Student: Which surface of the type II secretion system protein GspL does this 76-residue minibinder cover?

The target reads: MSSILEIFFPLCAADPIHWQRRTPDVEHGIWSDVANEQLQQWLQTDAIRLYIPGEWISVWQVELPDVARKQIPTILPALLEEELNQDIDELHFAPLKIDQQLATVAVIHQQHMRNIAQWLQANGITRATVAPD

The starting binder reads: SSSSSSALSFSFSPVRDDDDDDDVVVATIDFSTIKGLSEEEKENIREFAEKLMEKYPNDPGAILAALLLHWFYTNS

Predicted complex (target, then binder):
């Protein structure tokens, strides 16, 4: 049965990504762009689990104005602008659930998402389990 | 899928007072199917994310999974 290679994305983007593997012994290290033959083998054979810092994600409930459903993604940044202490143009807004006029919205900085996607692409990862850290 | 026993480190402030109910939803995502999606594939992703939030509305793992799906759906 395959082992699990755990990848931990750092809270601060300037810090390195960490990895851990428990089988047969616990091993861990810092992810490097320099080719590591053992890590490359594990990337091909192991189940991949990504740990994403929970601090990157905030969840909000916001009352929607009486607008067409197609307009909701466009208005979410403006509705939450005063609550967020960040440049809304740099944020991703995911409407998780809309119950009548109440939207539950997850918010994350776009650069965090781009960093995750870039890491997956650079390492040829097409399938991974995601979990909060 | 089964919960992780590692850590729950989301910035949300849910209170968990049940010691034997430490479930965190984890989701396996096939990122190859998200790139360059048809309208049908986008709808399937939307439905999956909605089902996650319906079944696990306050689970940090479900929230993370739904967020990632929405990002890739929006940016595909």
């Amino acid at each position: 049965m395959s082992s699990i290679l755990e990848i931990f994305f750092p809270l601060c983007a300037a810090d390195p990504i960490h990895w851990q593997r428990r089988t047969p012994d616990v091993e861990h290290g810092i992810w490097s762009d320099v080719a590591n033959e053992q890590l490359q083998q594990w990337l091909q054979t192991d189940a991949i689990r990504l740990y994403i810092p929970g601090e990157w994600i905030s969840v909000w409930q916001v009352e929607l104005p009486d607008v067409a459903r197609k307009q909701i993604p466009t208005i979410l940044p403006a509705l939450l602008e005063e609550e967020l202490n960040q440049d809304i143009d740099e944020l991703h807004f995911a409407p998780l659930k809309i119950d009548q006029q109440l939207a539950t919205v997850a918010v994350i900085h776009q650069q965090h998402m781009r960093n995750i996607a870039q890491w997956l692409q650079a390492n040829g990862i097409t399938r991974a389990t995601v979990a909060p850290d | 899928s089964s919960s992780s026993s590692s850590a729950l480190s989301f910035s949300f402030s849910p209170v968990r007072d049940d010691d034997d109910d430490d479930d965190v939803v984890v989701a396996t995502i096939d990122f190859s199917t998200i790139k360059g999606l048809s309208e049908e594939e986008k709808e399937n992703i939307r439905e999956f994310a909605e089902k996650l939030m319906e079944k696990y509305p306050n689970d940090p793992g479900a929230i993370l999974a739904a967020l990632l799906l929405h990002w890739f759906y929006t940016n595909s």

Tutor: It covers a strand edge and the largely hydrophobic patch beside it. The binder's second strand pairs with target A128 and V130, while its second helix lies across target I52, I57, L96 and M113. All the structures and binding effects we discuss come from computation, not measurement.

Student: With S32E and L68M swapped in, is the binder predicted to hold on any differently?

Tutor: Yes, it holds on better, and this becomes the parent sequence for further substitutions. Like leucine, the flexible M68 rests against target M113 and V130. E32 still touches target T126 but loses their backbone hydrogen bond, while binder W71 gains a hydrogen bond to target Q110. Neither substitution can take sole credit.

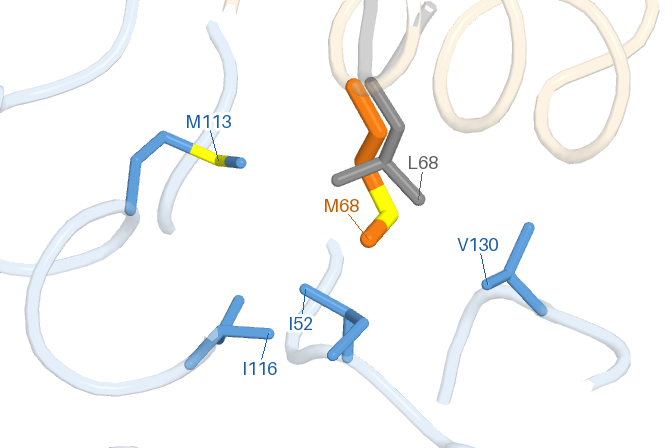
L68M is shown with the old side chain gray, the new one orange, and target I52, M113, I116 and V130 blue. Only one of the repeated predictions is pictured each time, with dashes for its possible hydrogen bonds; the text goes by what most predictions agree on, which may be fewer bonds.

Student: What is the predicted effect of I29W with L64F?

Tutor: Decline, a large one. Position 29 loses its backbone hydrogen bond to target A128, position 64 leaves target I57, V130, A131 and P132, and the binder shifts. The aromatic rings may be too bulky here.

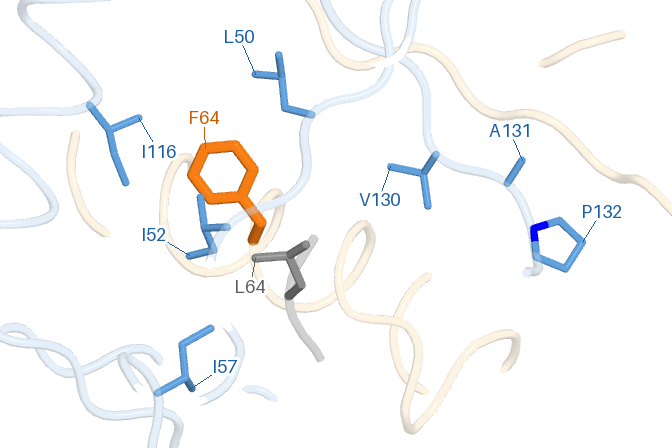
L64F is shown with target L50, I52, I57, I116 and V130.

Student: Is the design with F31Y and P60E predicted to bind more strongly?

Tutor: No, more weakly. In its loop, Y31 keeps target L120 and T126 but loses R127 and A128, while E60 stays against target P132. A hydroxyl or a charge may be unwelcome at these largely nonpolar contacts.

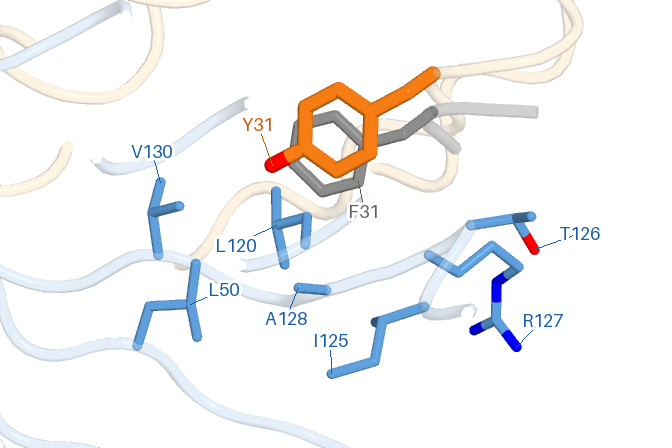
F31Y is shown with target L120, T126, R127 and A128.

Student: Do I29A and M53S weaken predicted binding?

Tutor: Yes, greatly. Position 29 gives up target A128 and V130, and binder A27 loses its backbone pairing as the binder moves. S53, in the first helix, adds a hydrogen bond to target L96's backbone. Alanine may be too small to anchor the strand, though S53 could also contribute.

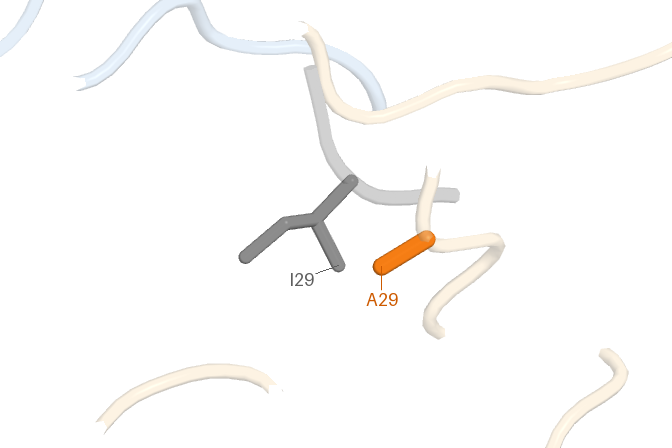
I29A is shown with the old binder laid onto the new pose.

Student: Should we expect I63F with W71Y to improve the binder?

Tutor: No, expect a steep decline, with no reliable placement on the target. In the parent sequence, I63 meets target V59 and L96, while W71 spans target H92, M113, R114 and A117. Phenylalanine may crowd the first site, or tyrosine underfill the second.

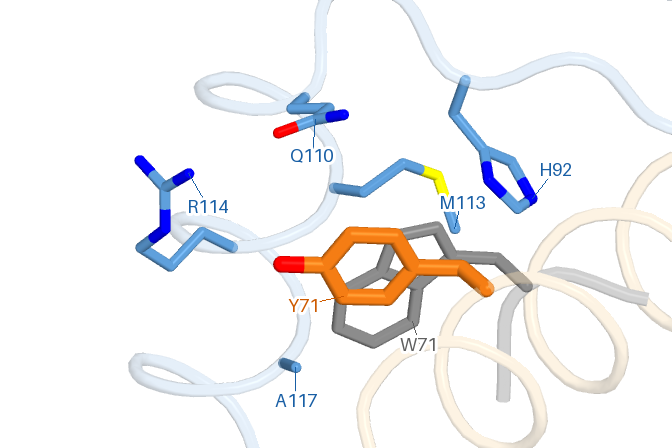
W71Y is shown with target H92, Q110, M113, R114 and A117.

Student: Do A27E and A65I change the binder's modelled hold?

Tutor: Not really, so the parent sequence stays. The binder shifts and position 27 loses its backbone hydrogen bond to target V130, which helix position 65 only grazes before and after. The contacts don't explain why that loss is tolerated.

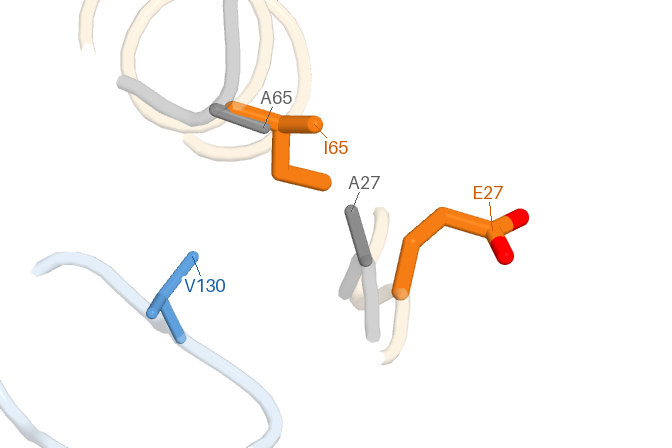
A27E and A65I are shown with target V130.

Student: How would you sum up the prediction for K35A with M68Y?

Tutor: A large decline, with no dependable bound structure. Binder K35 only brushes target Q121, whereas M68 sits against target M113 and V130. A rigid, polar-tipped ring at that hydrophobic site seems the likelier cause.

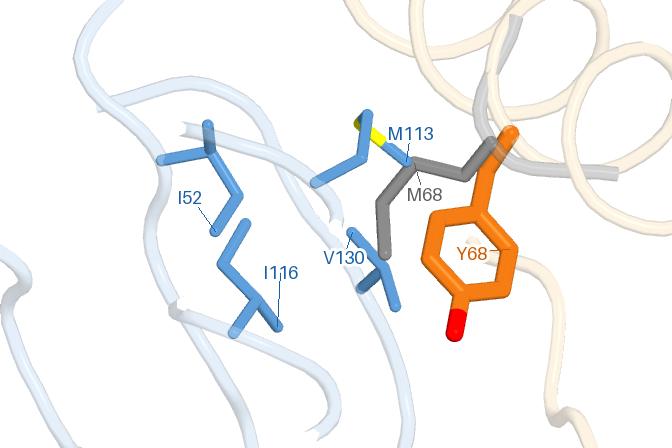
M68Y is shown with target I52, M113, I116 and V130.

Student: Are V24A and V26I predicted to strengthen binding?

Tutor: No, it appears comparable, and neither is kept. Along the strand, A24 loses valine's contact with target P132, while I26 preserves the one with target T129. Binder A66 also settles against target L96. The contact at 24 looks dispensable.

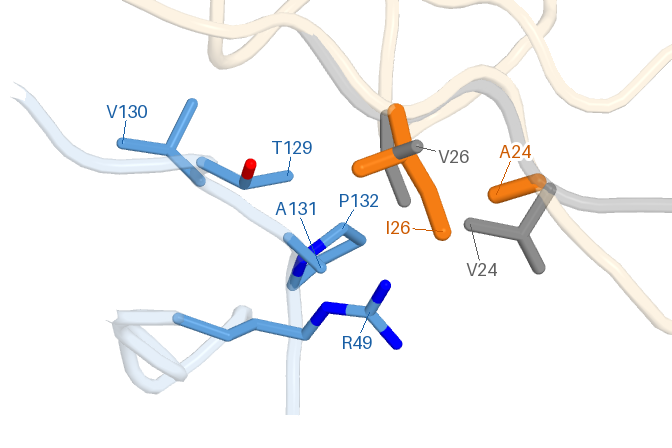
V24A and V26I are shown with target R49, T129 and P132.

Student: Do A65L and M68Q make this a weaker binder in the predictions?

Tutor: Yes, far weaker, and no convincing complex emerges. Glutamine would put a polar amide where methionine meets target M113 and V130, which is probably costly. Leucine also adds bulk where A65 skims target V130, so the cause is uncertain.

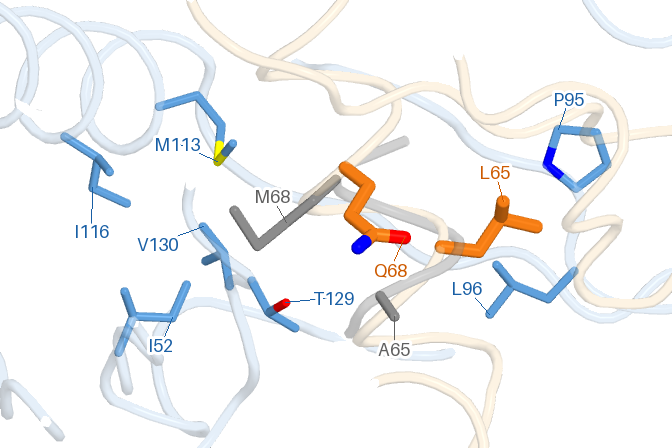
A65L and M68Q are shown with target I52, M113 and V130.

Student: If we introduce S11D and W71L, should we expect improvement?

Tutor: No, expect a severe decline, with the binder's position unresolved. S11, in the first strand, has no lasting target contact, so suspicion falls on W71L. Leucine can supply neither tryptophan's broad surface nor its hydrogen bond to target Q110.

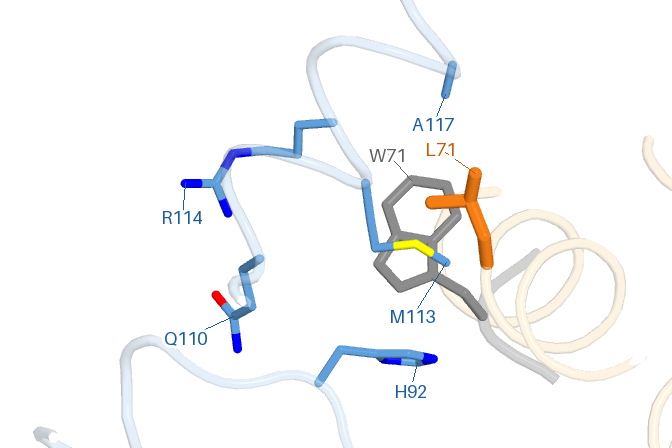
W71L is shown with target H92, Q110, M113, R114 and A117.

Student: With L64F and L67F, is the predicted grip any different?

Tutor: Yes, it is far poorer, without a trustworthy binding arrangement. In the parent sequence, L64 nestles among target I52, I57 and V130, and L67 among target I57, A106 and I108. Phenylalanine is also hydrophobic, so the trouble is probably size or shape.

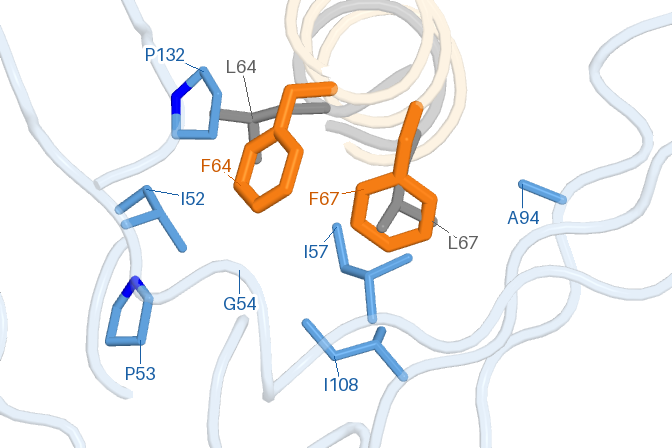
L64F and L67F are shown with target I52, I57, A94, I108 and P132.

Student: What verdict describes the computed effect of G61N?

Tutor: Decline. G61, early in the second helix, just reaches target P132. Asparagine meets target Y51 instead, and the binder moves, separating its P60, I63 and L64 from target P132, V59 and I57, respectively. Having no side chain probably lets glycine seat the helix closely.

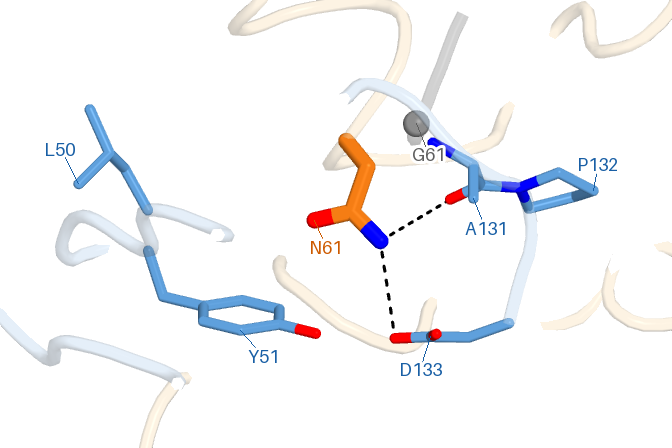
G61N is shown with target Y51, A131 and P132.

Student: Is I29L predicted to bind more tightly?

Tutor: No, about equally, so I29 stays. Leucine preserves both the backbone hydrogen bond to target A128 and the contact with target V130, suggesting that a similarly sized aliphatic side chain suffices.

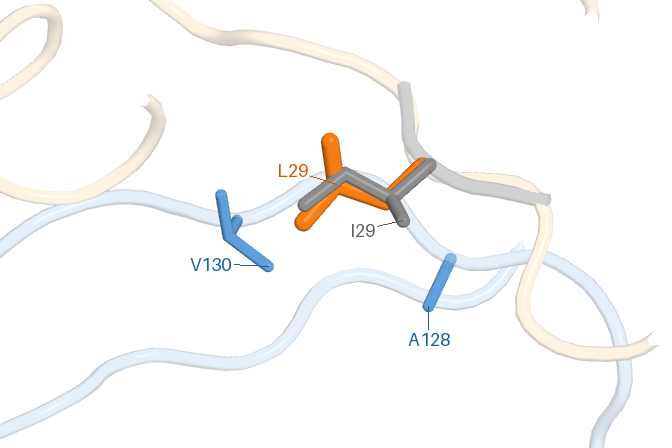
I29L is shown with target A128 and V130.

Student: Is the design with M68F and H70M expected to be weaker?

Tutor: Yes, weaker. F68 adds contacts with target I52 and I116, but binder W71 loses target Q110 and A117. M70 stays against target A94 and P95 without histidine's hydrogen bond to target H92. These losses may outweigh the extra hydrophobic contact.

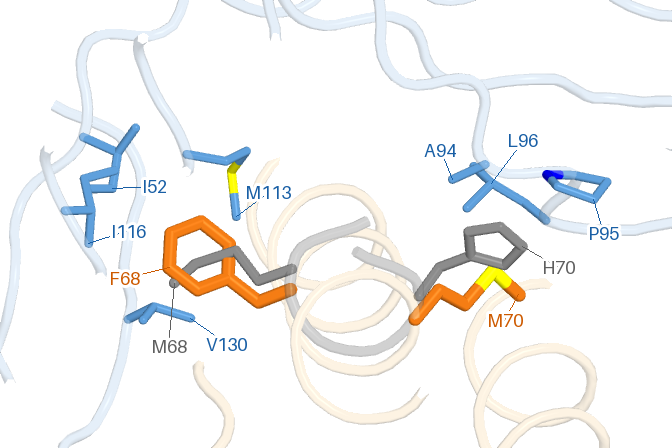
M68F and H70M are shown with target I52, A94, P95, M113 and I116.

Student: Should we expect better binding from S3A with A66V?

Tutor: Yes, improvement is expected, and both join the parent sequence. Where alanine scarcely reaches target L96, valine rests against it, extending the helix's hydrophobic face. Position 3 has no stable target contact either way, so V66 is the likelier contributor, though it isn't tested alone.

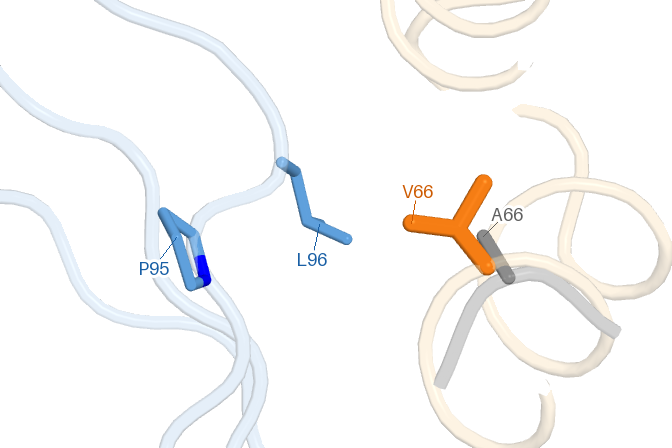
A66V is shown with target P95 and L96.

Student: Does swapping in I34L alter the predicted hold?

Tutor: Yes, the binder holds on better, and L34 is carried forward. Neither residue at this loop position touches the target consistently, so the contacts don't explain the gain.

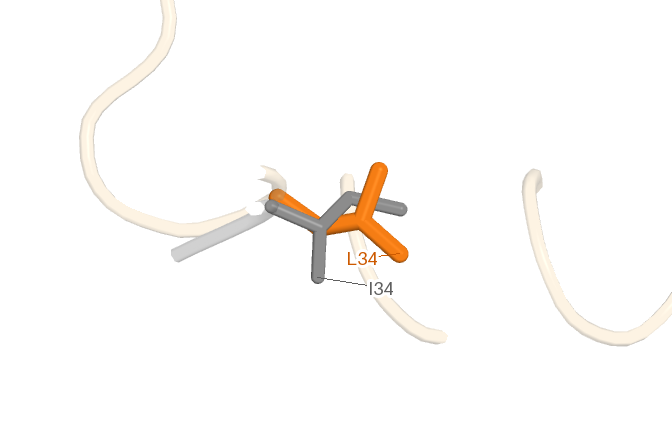
I34L is shown with no target residue near enough to draw.

Student: Briefly, what is predicted for F31Y with P60D?

Tutor: A large decline. Y31 again loses target R127 and A128, while D60 remains against target P132. Binder D30 also loses its salt bridge to target R127, and binder W71 and F72 part from target Q110 and M113, respectively. Both F31Y designs put an acid at 60, so the two effects can't be separated.

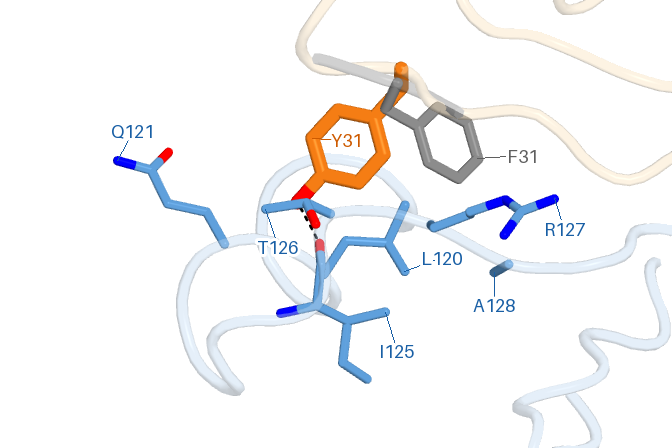
F31Y is shown with target L120, Q121, T126, R127 and A128.

Student: Which design is best overall?

Tutor: The one carrying S3A, S32E, I34L, A66V and L68M. It is predicted to bind far better than the start, with a confidently modelled interface.

Its sequence is: SSASSSALSFSFSPVRDDDDDDDVVVATIDFETLKGLSEEEKENIREFAEKLMEKYPNDPGAILAVLMLHWFYTNS

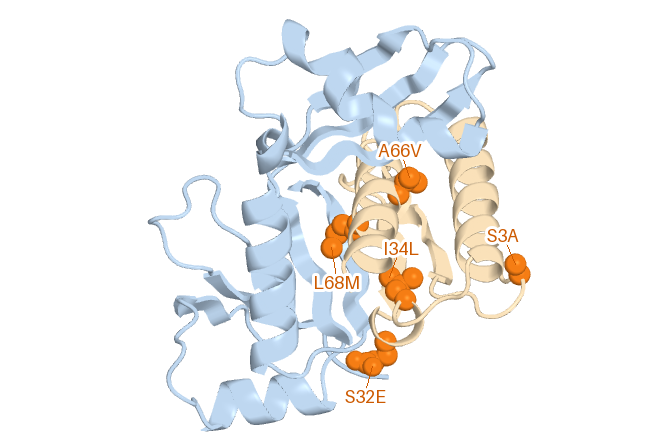
The final complex shows the target in pale blue and the binder in pale orange, with side chains that differ from the start as orange spheres.

Student: So what does this target want from a binder?

Tutor: The predictions favor a paired strand beside a closely fitted hydrophobic helix. Binder A27 and I29 make backbone hydrogen bonds to target V130 and A128, with isoleucine or leucine suiting 29. Next come the acidic D30, facing target R127, and the aromatic F31, against target L120.

On the helix, they favor proline at 60, glycine at 61, and aliphatic side chains at 63, 64 and 67 for the patch around target I57 and V59. Valine at 66 reaches target L96, and methionine at 68 fits target M113 and V130. Binder H70 and W71 combine ring contacts with hydrogen bonds to target H92 and Q110.

They disfavor asparagine at 61 and, judging only from paired substitutions, aromatic rings at 63, 64, 67 or 68, glutamine at 68, a much larger or smaller residue at 29, a smaller one at 71, and tyrosine at 31 together with an acid at 60.